# Antibody variants against an HxlR family regulator

The target was a DNA-binding HxlR family transcriptional regulator from Bacteroidota.

Target sequence: MKKENSTNSINSQYLLNTCDFNYVLQLISGRWKSQIIFSIAHGNNRFSLIKNDLENISDQVLGRQLKMLEKEGIIERAEISETIPKGIKYTFTQKADSLIPLLRQLCYWGGQNRLTE

Starting antibody Fv: VH: EVQLVESGAEVKKPGSSVKVSCKASGGIFINFTISWVRQAPGQGLEWMGRIFILFGDTRYAQKFQGRVTITADESTSTAYMELSSLRSEDTAVYYCARLINYPDDDPKDYWGQGTTVTVSS VL: QSALTQPASVSGSLGQSVTISCTGTSSFNLGGLPVSWYQQHPGKAPNLMIYDSKRASGVSNRFSGSKSGNTASLTISGLQAEDEADYYCSSRGAKNRVVFGGGTKLTVL

Computed backbone of the complex, before any changes:
């Protein structure tokens, strides 16, 4: 158990373990994960491009978020042979390819249903 | 074999708006990012903004923020650029383009033919 | 004014080589961001020649791009009459907004 909010922490863990939708929420939640996913989907496939696309993310935070997305099987790293020193690009895995259309549908629903103001 | 075909030339008065269309074919429209680039007579290229259609995500050049709106209609595979509060200096050729965002083995752009917009009284 | 500076014009004789430069202003850093080069003939839309040092499909190997520090370069070897055109560099500004250089007119003598 982590530091404070032990009752809330236990309840959150329980709900995540009982519904597959909550697993999806964990994959995309937080300030940065969804923004990084959308940036990569747009074609920003290098650390510098992703950082330049996002507002005020530090190198340390971006590096951590990318590592988390890699561990979850959402993205993978590959070497770019045409650069010196060798660059790294980030691409979606086959697992993530099936997730992206669902995220698009959520964006569409949000656009249709958000209140203006 | 992506093709982008724009709407025809327009003559507009100062203070009005113009909406240029860009019909796409030959690819998967929702995967496109459509940019709008203008070129005043004798001048260079000026990026106005783009829409990433998959997520409906727009981004505009700061110069045009508040005057430009870029939209897309998936049912007709058509992107639109609307520029409001027109001035004589908005006289230009307006291109839609699918600019490469993503390095691949065979990088390609696709450009519309350009739409001439003339702003005069 | 553009954040990417190009010479207004360059010239070269048939068969020679020319280089067109593209330099970020003091507040514009090209490092780590892709640079594109476009060729535009009069009355036509721009045509992509180079993206991040890679030639676009169908582009002659006479065209090459490089980048060092805050300057990108387009080199055209073996100049031909049809190379006479305007050339634009492009890269990414804040929040990956696209920025074009002011353009360079190439005259083939």

All structures and changes in binding were predicted by computer, and none was measured experimentally.

## L:F28->L and L:K95->R

The first candidate carried two light-chain swaps (H: and L: mark the antibody chains, each numbered sequentially; target residues have no prefix). L:F28 in CDR-L1 had no stable target contact. L:K95 in CDR-L3 formed a salt bridge with E55 and a backbone hydrogen bond with N52.

Predicted affinity increased, and this became the parent sequence. L:R95 kept those contacts and also bonded to the D53 backbone. Arginine's additional hydrogen-bond donors may have helped, although neither swap was tested alone.

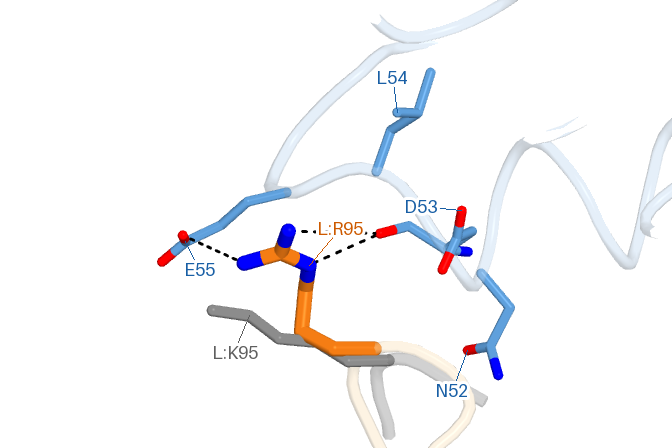
L:K95->R near N52, D53 and E55, with the old side chain gray, the new one orange and target residues blue. Each close-up shows one of several predicted models, with close polar atoms joined by dashes; the discussion ignores those that don't recur across predictions.

## H:Y102->N, L:G32->L and L:R92->K

H:Y102 in CDR-H3 lay against G43 and N45. L:G32 in CDR-L1 hydrogen-bonded to S48 through its backbone, and L:R92 in CDR-L3 bonded to N44.

The modelled interface improved, and all three swaps were carried forward. H:N102 gained a hydrogen bond to N45, L:K92 added a backbone bond to N52, and L:L32 still held S48. Nearby, H:D104 engaged N45 and R46. This richer polar network plausibly explained the joint gain.

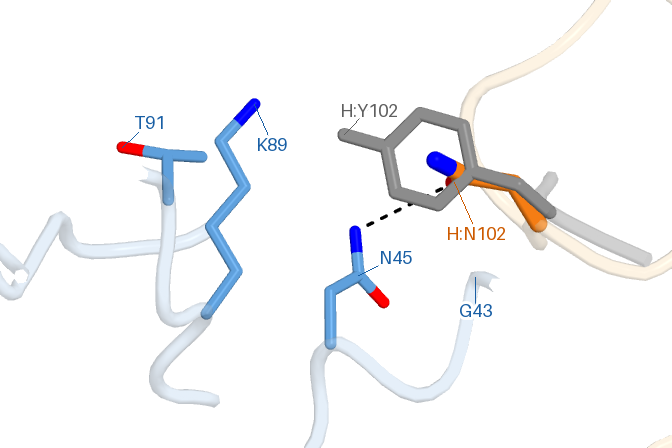
H:Y102->N beside G43 and N45.

## H:F52->L and L:R95->Q

H:F52 in CDR-H2 rested on A41 and H42, while L:R95 reached Q35, D53, L54 and E55.

Predicted affinity decreased sharply, so the parent sequence stayed. H:L52 lost A41, and L:Q95 retained only its bonding to D53. Removing the aromatic ring, the positive charge or both probably caused the drop.

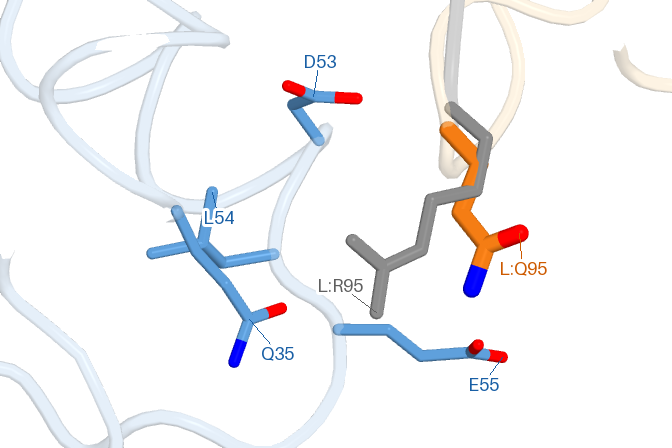
L:R95->Q with Q35, D53, L54 and E55.

## H:N102->H

H:N102 touched G43 and hydrogen-bonded to N45.

Histidine here was predicted to diminish binding and was not kept. It preserved the G43 contact but lost the N45 bond, suggesting that its ring fitted this loop less well than the amide.

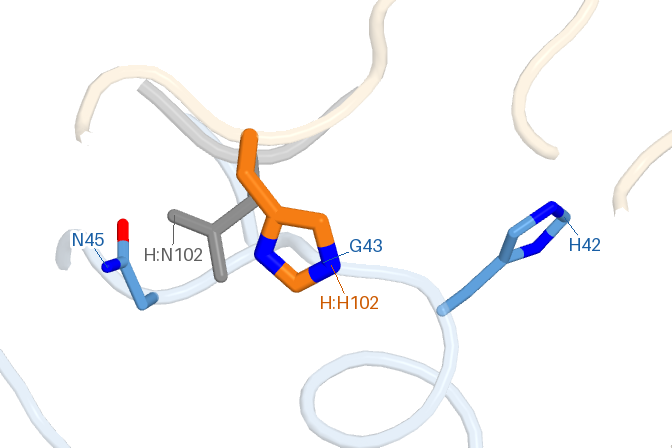
H:N102->H next to H42, G43 and N45.

## H:F52->R, H:F55->N and H:P103->A

H:F52 contacted A41 and H42, and its CDR-H2 neighbour H:F55 nestled among F38, A41, L103, R104 and C107. H:P103 in CDR-H3 met N45, R46 and L49.

The modelled interface deteriorated severely, and the candidate was dropped. The antibody shifted on the target. H:R52 formed a salt bridge with D53, but H:N55 only grazed C107 and H:A103 made no lasting contact. The new charge pairing apparently could not replace so much nonpolar packing.

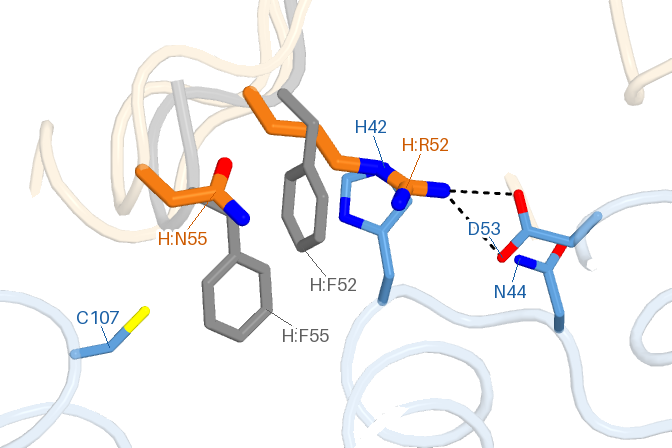
H:F55->N and H:F52->R near H42, D53 and C107, with the old binder superimposed on the new pose.

## H:L54->F and H:N102->Y

H:L54 in CDR-H2 bonded to R104 through its backbone, and H:N102 engaged G43 and N45.

Predicted affinity was essentially unchanged, leaving the parent sequence in place. H:F54 added packing against I100 and R104, while H:Y102 leaned on N45 without hydrogen-bonding to it. The effects may have cancelled, or both may have been small.

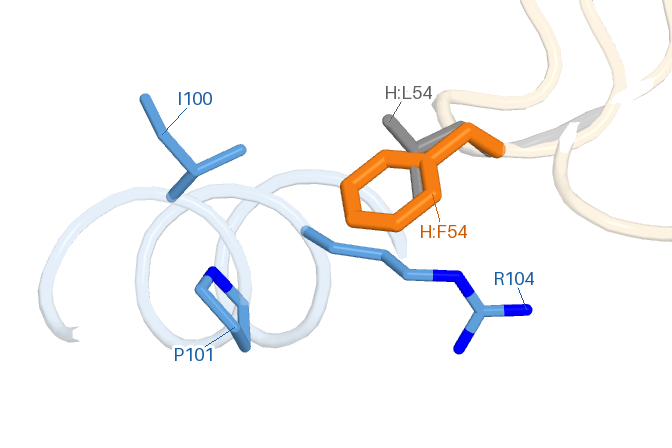
H:L54->F alongside I100, P101 and R104.

## H:L54->I, L:P34->L and L:R95->G

Before these swaps, the H:L54 backbone held R104, L:P34 in CDR-L1 touched L49, and L:R95 contacted Q35 and D53 through E55.

Together they were predicted to diminish binding and were discarded. H:I54 traded its backbone bond for packing on R104, and L:L34 still met L49. L:G95 made only a backbone bond to N52. Losing the arginine side chain was a likely, though not isolated, cause.

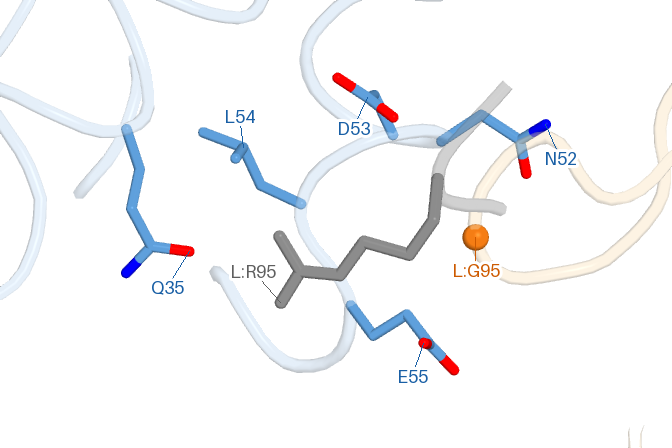
L:R95->G amid Q35, N52, D53 and E55.

## H:P103->K and L:A94->H

H:P103 sat against N45, R46 and L49, and L:A94 in CDR-L3 against E55.

The modelled interface held roughly steady, and neither swap was adopted. H:K103 merely brushed N45, and H:D104 let go of N45 and R46. A hydrogen bond from L:H94 to E55 and a salt bridge from H:R59 to D53 may have compensated.

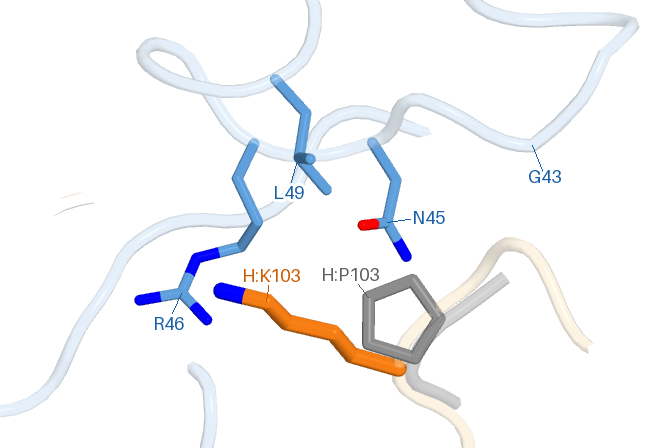
H:P103->K facing N45, R46 and L49.

## H:N102->H and H:P103->Q

These adjacent CDR-H3 residues together covered G43, N45, R46 and L49.

Predicted affinity decreased, and the parent sequence was retained. H:H102 and H:Q103 made only glancing contacts, and H:D104 lost its bond to N45. Histidine had already been unfavorable alone, so glutamine's share was unclear.

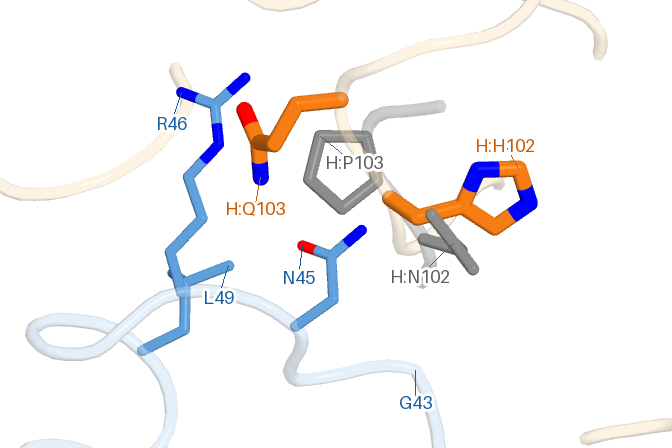
H:N102->H and H:P103->Q with G43, N45, R46 and L49.

## L:A94->G

This swap removed the methyl group of L:A94, which rested on E55.

Predicted affinity stayed about level, and alanine remained. L:G94 only skimmed N52, and L:R95 lost its bond to Q35. The alanine's packing seemed dispensable.

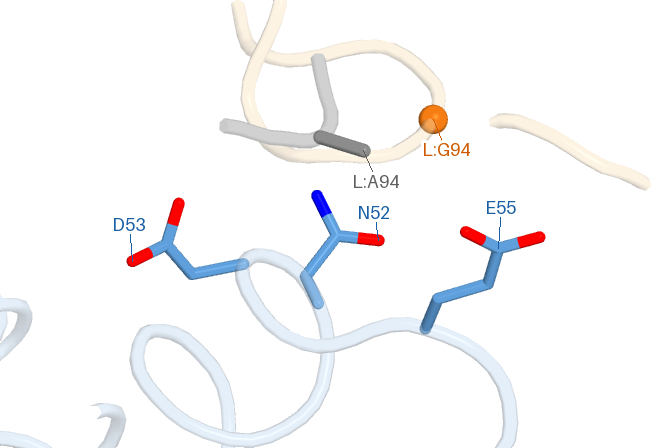
L:A94->G near N52, D53 and E55.

## H:I30->E and H:P103->D

H:I30 in CDR-H1 lay against R104, and H:P103 against N45, R46 and L49.

With both made acidic, the modelled interface deteriorated, and the candidate was set aside. H:E30 formed a salt bridge with R104, as did H:D103 with R46. However, the proline's packing disappeared, H:D104 lost R46, and H:N102 lost its N45 bond. Salt bridges carry a desolvation cost and may have added little here while displacing existing contacts.

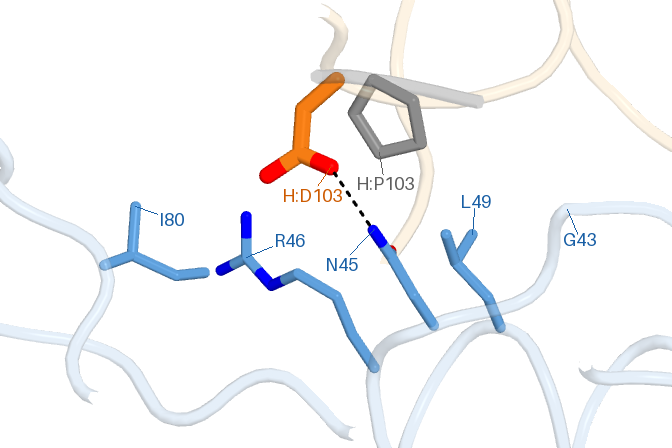
H:P103->D beside N45, R46 and L49.

## H:N101->T

H:N101 in CDR-H3 made only faint contact with H42 and G43.

Threonine left predicted affinity much the same and was not carried forward. It packed against H42 and bonded to that residue's backbone, so the contacts did not explain the lack of gain.

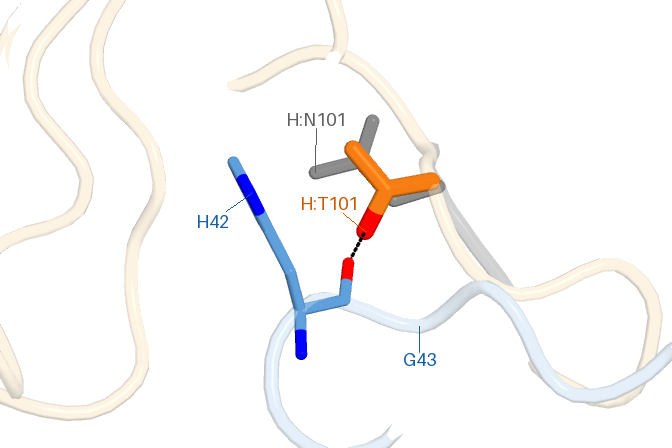
H:N101->T next to H42 and G43.

## H:G56->F

H:G56 in CDR-H2 had no persistent contact with the target.

Phenylalanine was predicted to boost binding, and this candidate became the parent sequence. The ring settled against R104, C107 and Y108, and neighbouring H:F55 now also reached I100. This single swap probably worked by extending the nonpolar patch along the target helix.

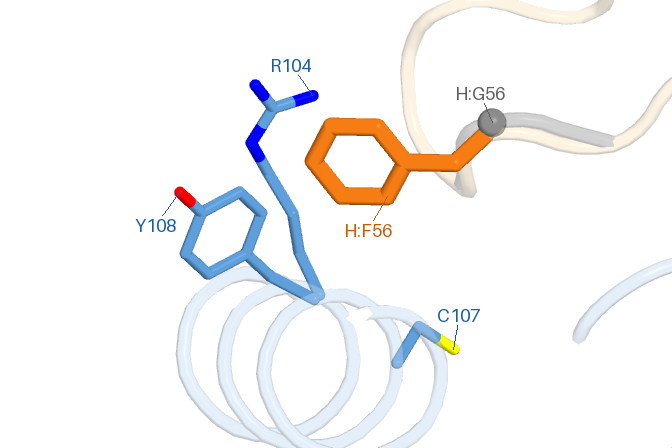
H:G56->F with R104, C107 and Y108.

## H:F52->T

In the new parent sequence, H:F52 still covered A41 and H42.

Predicted affinity decreased with threonine, so phenylalanine stayed. H:T52 hydrogen-bonded to H42 but gave up the packing. This site apparently valued a broad ring over a small polar group.

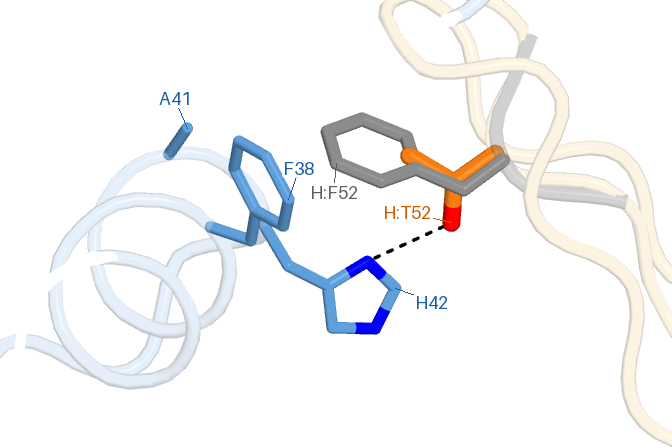
H:F52->T near F38, A41 and H42.

## H:F52->N, L:R95->K and L:N96->K

H:F52 touched A41 and H42, and L:R95 bonded to Q35, D53 and E55. L:N96, also in CDR-L3, hydrogen-bonded to H42, N44 and D53.

The modelled interface deteriorated greatly, and none of the swaps was kept. H:N52 held H42 but not A41, L:K95 contacted only E55, and L:K96 simply rested on D53. Lysine at L:95 had formed a salt bridge in the starting design, so its failure to do so here may have reflected wider disruption of the loop.

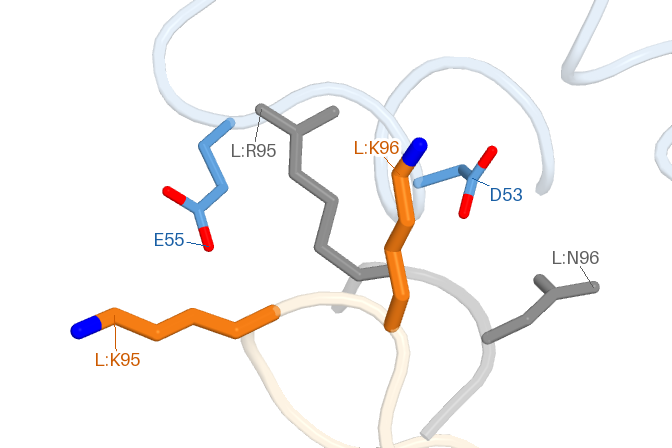
L:R95->K and L:N96->K beside D53 and E55, with the old binder superimposed on the new pose.

## H:F55->L and H:D104->K

H:F55 was surrounded by F38, A41, I100, L103, R104 and C107. H:D104 in CDR-H3 bonded to N45 and formed salt bridges with R46 and K89.

The pair was predicted to diminish binding and was rejected. H:L55 reached only F38 and R104, while H:K104 had no stable contact. Reduced packing and a positive charge facing basic residues could each have contributed.

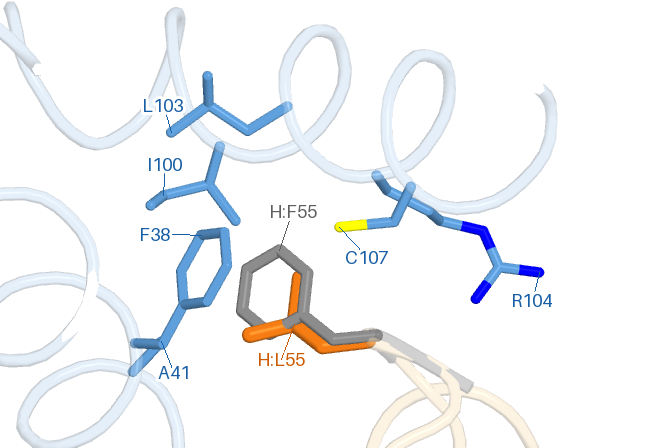
H:F55->L among F38, A41, I100, L103, R104 and C107.

## The final design and what the predictions favor

The best design combined L:F28->L, L:K95->R, H:Y102->N, L:G32->L, L:R92->K and H:G56->F. Its predicted affinity increased greatly over the start, and its interface was modelled with confidence.

Final sequence: VH: EVQLVESGAEVKKPGSSVKVSCKASGGIFINFTISWVRQAPGQGLEWMGRIFILFFDTRYAQKFQGRVTITADESTSTAYMELSSLRSEDTAVYYCARLINNPDDDPKDYWGQGTTVTVSS VL: QSALTQPASVSGSLGQSVTISCTGTSSLNLGLLPVSWYQQHPGKAPNLMIYDSKRASGVSNRFSGSKSGNTASLTISGLQAEDEADYYCSSKGARNRVVFGGGTKLTVL

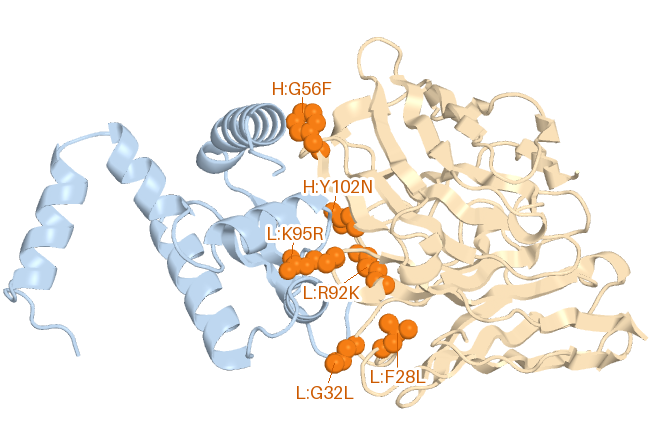
The final complex, with the target pale blue, the binder pale orange and side chains that differ from the start as orange spheres.

The predictions favor aromatic rings in CDR-H2: H:F52 on A41 and H42, H:F55 between F38 and the helix bearing R104, and H:F56 against C107 and Y108. Single swaps supported H:F52 and H:F56, whereas H:F55 was changed only in combination.

Elsewhere they favor well-matched polar groups: an amide at H:102 for N45, an acid at H:104 for R46 and K89, arginine at L:95 for E55, and asparagine at L:96 for H42 and N44. Most of this evidence came from combined swaps. L:94 and H:101 tolerated small changes, and no candidate replacing H:P103 surpassed its parent sequence.

The predictions argue against smaller or polar replacements for the phenylalanines, histidine at H:102, positive charge facing R46, and new salt bridges gained at the expense of existing packing.